# Mutating a nanobody against an LLM class flavin-dependent oxidoreductase

The target, an LLM class flavin-dependent oxidoreductase from Gammaproteobacteria: MFRIWLTLDMNLPLGAIGEHARRAEALGCDVVTLPDVAFDALLGAQAAIQATGRVAVATSGLVCFARSPMVTAVASWNLAAISAGRFRLGLSSLVPPMLVGRFSVPWQPAPRMREYIGSLRAIFASWQDDVPLCYEG

The starting nanobody, numbered sequentially rather than by an antibody scheme: QVQLVQSGGGLVQAGGSLRLSCAASVRTFSFYVMGWYRQAPGKQRELVADINGSGGAKYADSGKGRFTISRDNAKNTVYLQMNRLKPEDTAVYYCHAEGFLIEDGDAWGQGTQVTVSS

A model of the two together, with the target as the first chain:
Amino acid sequence: MFRIWLTLDMNLPLGAIGEHARRAEALGCDVVTLPDVAFDALLGAQAAIQATGRVAVATSGLVCFARSPMVTAVASWNLAAISAGRFRLGLSSLVPPMLVGRFSVPWQPAPRMREYIGSLRAIFASWQDDVPLCYEG
Amino acid sequence: QVQLVQSGGGLVQAGGSLRLSCAASVRTFSFYVMGWYRQAPGKQRELVADINGSGGAKYADSGKGRFTISRDNAKNTVYLQMNRLKPEDTAVYYCHAEGFLIEDGDAWGQGTQVTVSS
């Protein structure tokens, strides 16, 4: 059986996200995804999680360069905890064209994406294993 | 990377029962949607059941009413109780964990054979 994914409209007002996620869940979708374009995908994920009880909620994809790895890690950890595992973190190094001027940050190449993911893994490992983070790298 | 170690399985007569177990090597077990898949010879791997961290479960039609997925978050373990087994349930059964960070991918157990004889 294949999973049914539904991407919410990237132009939805944040206040409408909960209702749309609940409708997607009622229709039998397995995953609701949130693009990081007009609304902040982390805030959208919070809204979707609180309006639903079963469906997985994923960012597809969260714009990495707009946030430090620690900012992303804290938000993601909290979303995983309050949703009891329904949150899934998807990342993007690309800026949607309509947002390039807003962020004033250039496209990030693949090596910087690897470093970003590595930082996230280190933070999550530290929290999972109750081990202090190494800030001297 | 989450490591999944399965136990249970084996040969059973039709109408019998088996309980599959899967232990996860992760402290934040409740952050993971756990599941059971199966693959019969010559067929694609298919979902049997999954369960989120708060206990919400979903079942495929083939095992609905006969199979029960459960989890013990204190023991980092997910279970599949299979009752009233039929020969068509014969397959390799795989434990599954959905990746929290999508780039890490999902985790799979080693698989265990379940054989139901008539």

All structures and effects on binding here come from computation, not experiment.

## Asparagine in place of Arg27, glutamine in place of Gly53, lysine in place of Leu101

In the starting binder, Arg27 touches target Gln128 and Asp129, Gly53 shares a backbone hydrogen bond with target Ala84, and Leu101 rests against target Leu89 and Leu91. This variant is predicted to be very harmful. No reliable pose emerges; one possible cause is lysine's charge between two hydrophobic leucines.

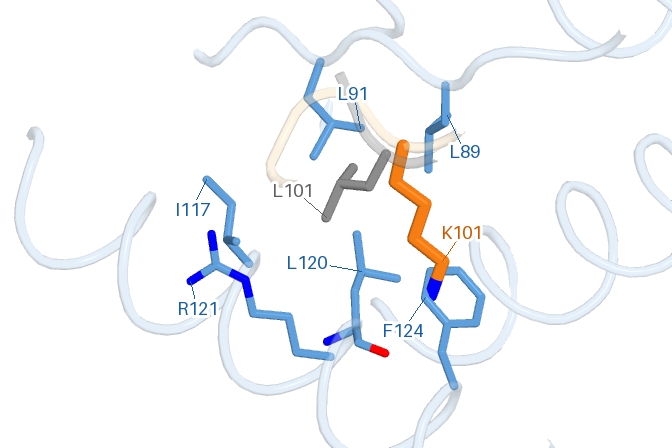
Lysine (orange) in place of Leu101 (gray), overlaid on the earlier pose near target Leu89 and Leu91 (blue). In every panel, a dashed line is a polar contact in that particular model; the discussion ignores those that don't recur across predictions.

## Tyrosine in place of Ser30, leucine in place of Val33

Both original CDR1 residues graze target Gly85, and Ser30 also grazes target Ala84. The pair is predicted to be harmless but no improvement, so the start remains the running best. Tyr30 meets target Ala84 and Leu33 brushes target Arg3, while salt bridges gained and lost elsewhere may cancel.

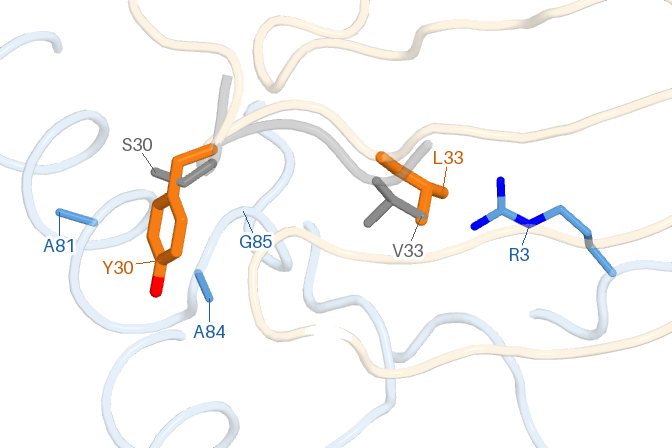
Tyrosine in place of Ser30 and leucine in place of Val33, near target Arg3, Ala84 and Gly85.

## Arginine in place of Phe31, leucine in place of Asp50 and Gly99

Phe31 covers target Trp77, Ala80 and Ala81, Asp50 pairs with target Arg3, and Gly99's backbone hydrogen-bonds to target Arg88. Together the mutations are predicted to be harmful. The binder's placement becomes uncertain, perhaps because arginine suits the nonpolar patch poorly and leucine cannot form a salt bridge.

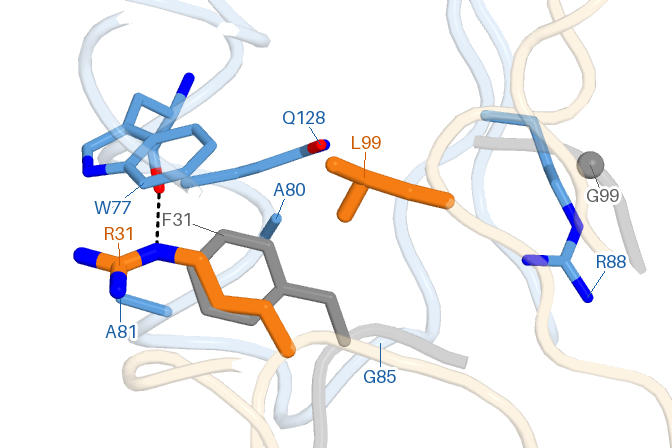
Arginine in place of Phe31 and leucine in place of Gly99, near target Trp77 and Arg88.

## Arginine in place of Ser54, aspartate in place of Glu98

Binder Ser54 skims target Ala84, and Glu98 forms a salt bridge with target Arg3. This combination is predicted to be harmful and yields no dependable pose. Added positive charge may be unwelcome on this arginine-rich target surface.

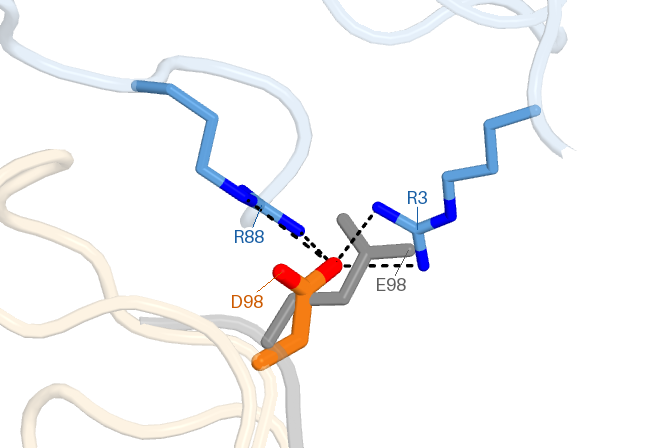
Aspartate in place of Glu98, beside target Arg3 and Arg88.

## Tyrosine in place of Lys58, isoleucine in place of Glu103

Lys58 in CDR2 pairs with target Asp30 but sits near the like charge of target Arg54. Glu103 in CDR3 contacts target Leu91 and Ile117. The variant is predicted to be helpful and becomes the running best.

Tyr58 lies against target Arg54, which gains a salt bridge with binder Asp50, while Ile103 makes only glancing contact. Relieved charge repulsion is a plausible explanation, though neither mutation is tested alone.

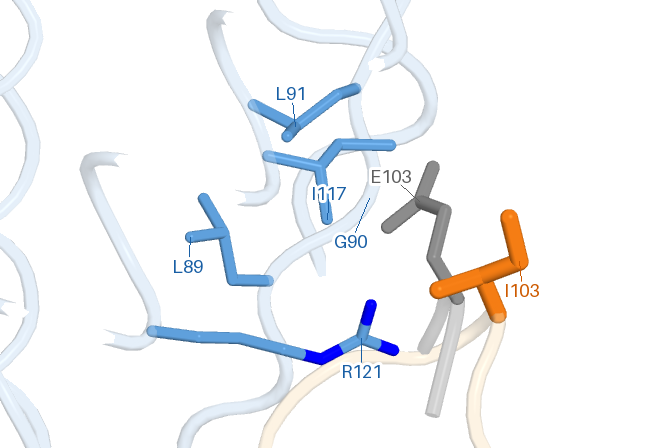
Isoleucine in place of Glu103, near target Leu91, Ile117 and Arg121.

## Phenylalanine in place of Asp50, tyrosine in place of Phe100

Asp50 now pairs with target Arg54, and Phe100 nestles among target Ser76, Ala80, Phe87 and Phe124. Replacing both is predicted to be very harmful. No convincing pose remains, possibly because a salt bridge disappears while a hydroxyl enters a largely nonpolar pocket.

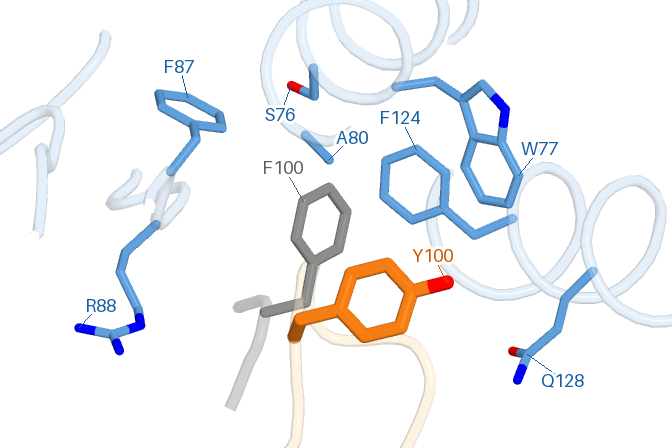
Tyrosine in place of Phe100, among target Ser76, Ala80, Phe87 and Phe124.

## Tryptophan in place of Phe31, serine in place of Val33, leucine in place of Phe100

The two phenylalanines both touch target Ala80, and Val33 leans on target Gly85 and Arg86. This set is predicted to be strongly harmful, leaving the pose unresolved. The aromatic sites may need a particular shape as well as hydrophobicity.

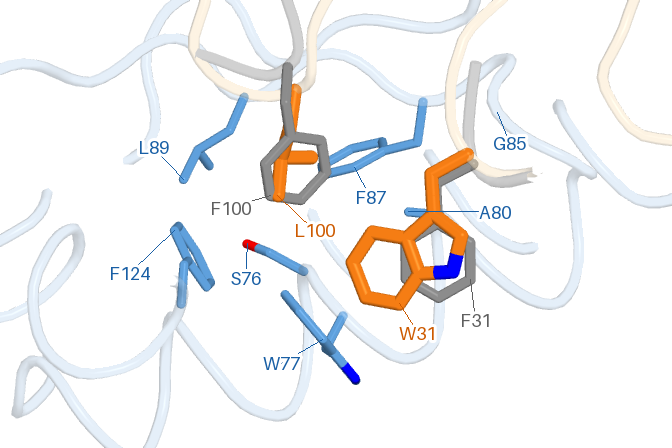
Leucine in place of Phe100 and tryptophan in place of Phe31, near target Trp77, Ala80 and Phe87.

## Leucine in place of Phe31, glutamate in place of Asp104

Phe31 lies on the target's Trp77 helix, and Asp104 pairs with target Arg121. Though chemically conservative, the mutations are predicted to be very harmful. Without a trustworthy pose, lost aromatic packing and an overlong acid both remain possible causes.

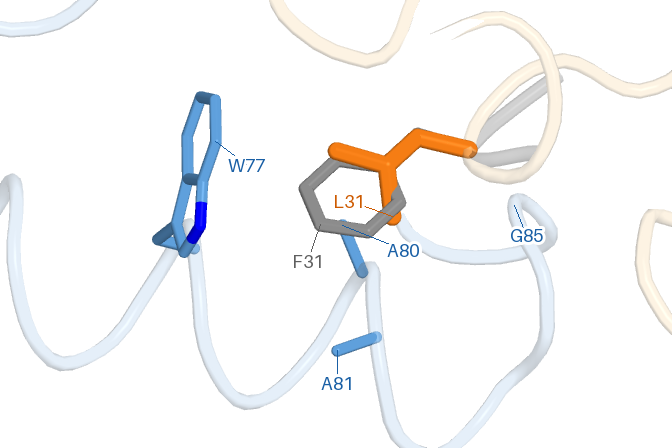
Leucine in place of Phe31, near target Trp77, Ala80 and Ala81.

## Tyrosine in place of Gly99, aspartate in place of Ile102

Gly99 hydrogen-bonds to target Arg88. Ile102 touches target Trp5 and the strand from Arg88 to Gly90, pairing backbones with Leu89. The variant is predicted to be harmful. The binder shifts: Tyr99 hydrogen-bonds to target Gln128, and Asp102 scarcely reaches target Leu89. A carboxylate probably fits this hydrophobic site badly.

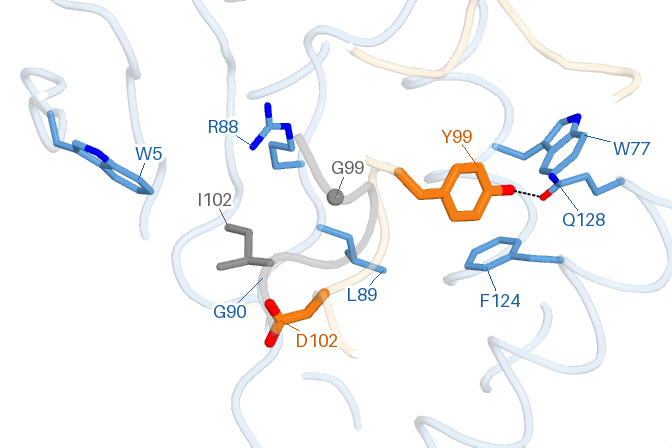
Aspartate in place of Ile102 and tyrosine in place of Gly99, near target Trp5, Leu89 and Gln128.

## Lysine in place of Arg27, glycine in place of Asp50, phenylalanine in place of Ile102

Arg27 and Asp50 pair with target Asp129 and Arg54 respectively, while Ile102 follows the target strand. Changing all three is predicted to be harmful. In a shifted pose, Lys27 pairs with target Asp130, Gly50 has no stable contact, and Phe102 reaches target Ile117 and Leu120, losing the backbone bond to Leu89. The ring may be too bulky for the original site.

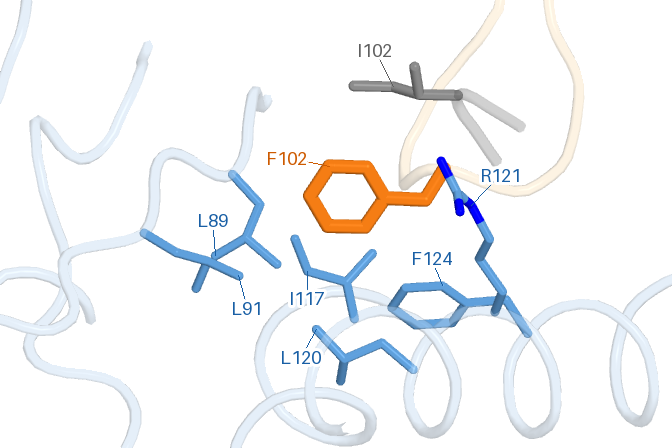
Phenylalanine in place of Ile102, near target Leu89, Ile117 and Leu120, with the old binder overlaid on the new pose.

## Lysine in place of Tyr32 and Asn52

Tyr32 brushes target Gly85, and Asn52 rests on target Ala84. The two lysines are predicted to be very harmful. No clear pose results; repulsion from nearby target Arg86 may contribute.

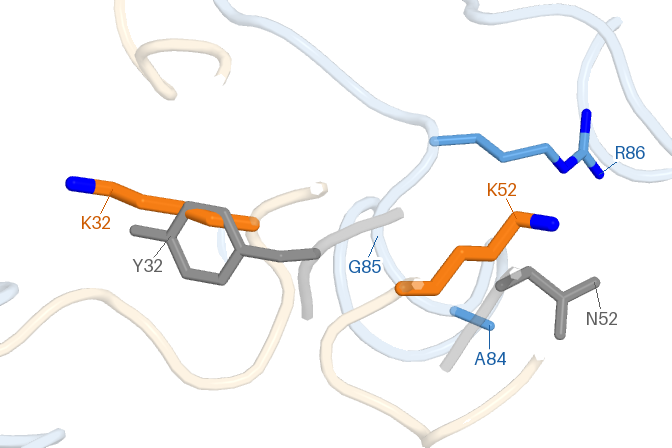
Lysine in place of Tyr32 and Asn52, near target Ala84, Gly85 and Arg86.

## Phenylalanine in place of Gly53 and Gly99, glutamate in place of Tyr58

The glycine backbones hydrogen-bond to target Ala84 and Arg88, and Tyr58 covers target Arg54. This variant is predicted to be severely harmful and cannot be placed reliably. Large rings may obstruct the close approach those backbone bonds require.

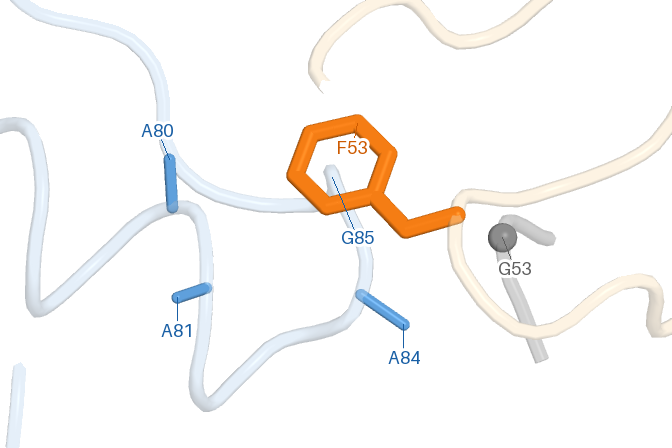
Phenylalanine in place of Gly53, near target Ala81, Ala84 and Gly85.

## Isoleucine in place of Ser54, tryptophan in place of Tyr58, glutamine in place of Glu98

Binder Ser54 grazes target Ala84, Tyr58 meets target Arg54, and Glu98 bridges target Arg3 and Arg88. The trio is predicted to be harmless, without displacing the running best. Ile54 and Trp58 pack against the same partners, and Gln98 hydrogen-bonds to target Arg3 and Gly85, perhaps offsetting the lost salt bridges.

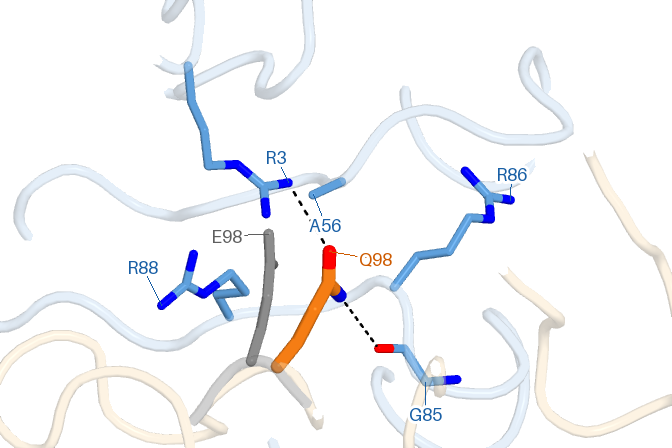
Glutamine in place of Glu98, near target Arg3, Gly85 and Arg88.

## Glycine in place of Phe31, lysine in place of Leu101, phenylalanine in place of Asp106

Phe31 contacts the target's Trp77 patch, Leu101 touches target Leu89 and Arg121, and Asp106 pairs with target Arg88. These mutations are predicted to be very harmful. The pose is undetermined, plausibly because hydrophobic packing and a salt bridge vanish together.

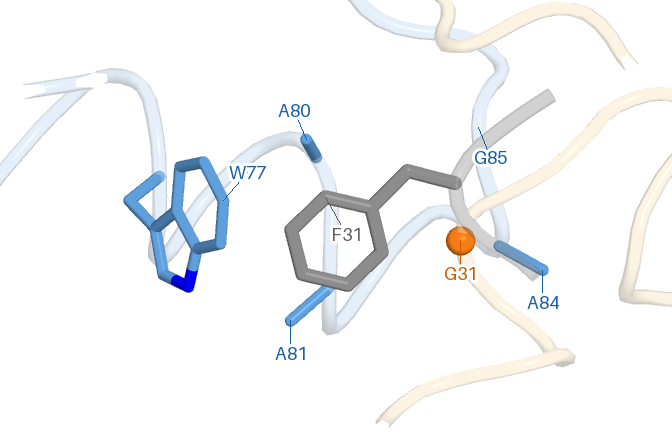
Glycine in place of Phe31, near target Trp77, Ala80 and Ala81.

## Threonine in place of Asn52, aspartate in place of Ser54 and Glu98

Binder Asn52 and, faintly, Ser54 touch target Ala84; Glu98 bridges target Arg3 and Arg88. The combination is predicted to be helpful and becomes the running best.

Thr52 meets target Arg86, Asp54 settles on target Ala84, and Asp98 keeps the bridge to target Arg3. Extra negative charge may suit this surface. Asp98 also appears in an earlier harmful variant, which casts suspicion on the accompanying arginine at binder position 54, although the backgrounds differ.

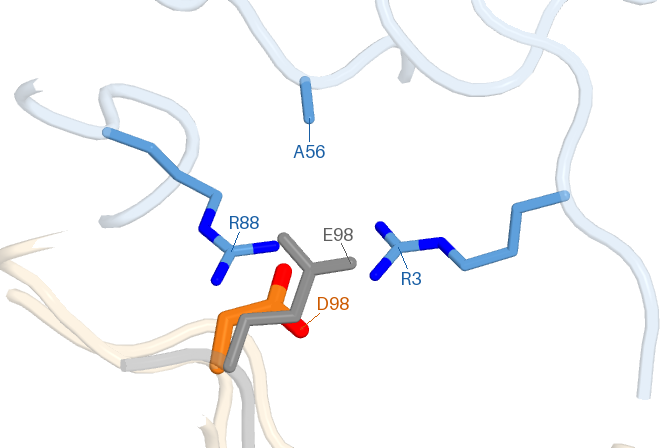
Aspartate in place of Glu98, near target Arg3, Ala56 and Arg88.

## Proline in place of Thr28, leucine in place of Ile102

Thr28 touches target Trp77, and Ile102 lies against target Trp5 and the Leu89 strand. This pair is predicted to be helpful, and both mutations are kept. Those contacts persist, and Leu102 also reaches target Ala58. Leucine's branching may fit better, or proline may stiffen CDR1.

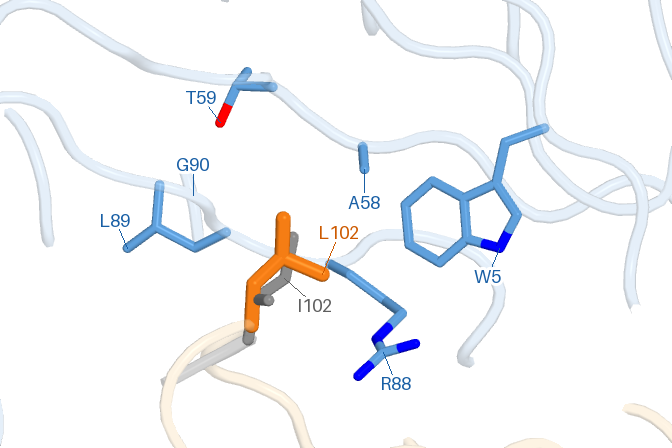
Leucine in place of Ile102, among target Trp5, Ala58, Arg88 and Leu89.

## The final design

The best design overall: QVQLVQSGGGLVQAGGSLRLSCAASVRPFSFYVMGWYRQAPGKQRELVADITGDGGAYYADSGKGRFTISRDNAKNTVYLQMNRLKPEDTAVYYCHADGFLLIDGDAWGQGTQVTVSS

It carries Pro28, Thr52, Asp54, Tyr58, Asp98, Leu102 and Ile103. Together they are predicted to be very helpful relative to the start, and the interface is modelled with confidence.

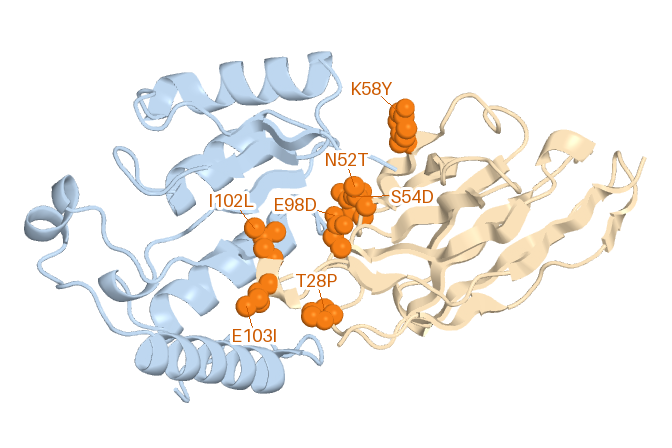
The final complex, with the target pale blue, the binder pale orange and mutated side chains as orange spheres.

## What this target wants from a binder

The predictions favor a hydrophobic core: Phe31 against target Trp77, Phe100 against target Phe87 and Phe124, and aliphatic residues at binder positions 101 and 102. Backbone hydrogen bonds from Phe100 and Leu102 to target Leu89 align CDR3, while Gly53 and Gly99 appear to allow close backbone contact.

Around this core, they favor acids facing the target's arginines: Asp50 with Arg54, Asp98 and Asp106 with Arg3 and Arg88, and Asp104 with Arg121. Binder position 58 appears to suit an aromatic ring, and binder Arg27 complements target Asp129.

The predictions disfavor replacing either core phenylalanine, enlarging those glycines, removing Asp50, putting charge at binder positions 101 or 102, and adding positive charge near the target's Ala84 to Arg86 loop. Because every variant combines mutations, each single-position preference remains an inference.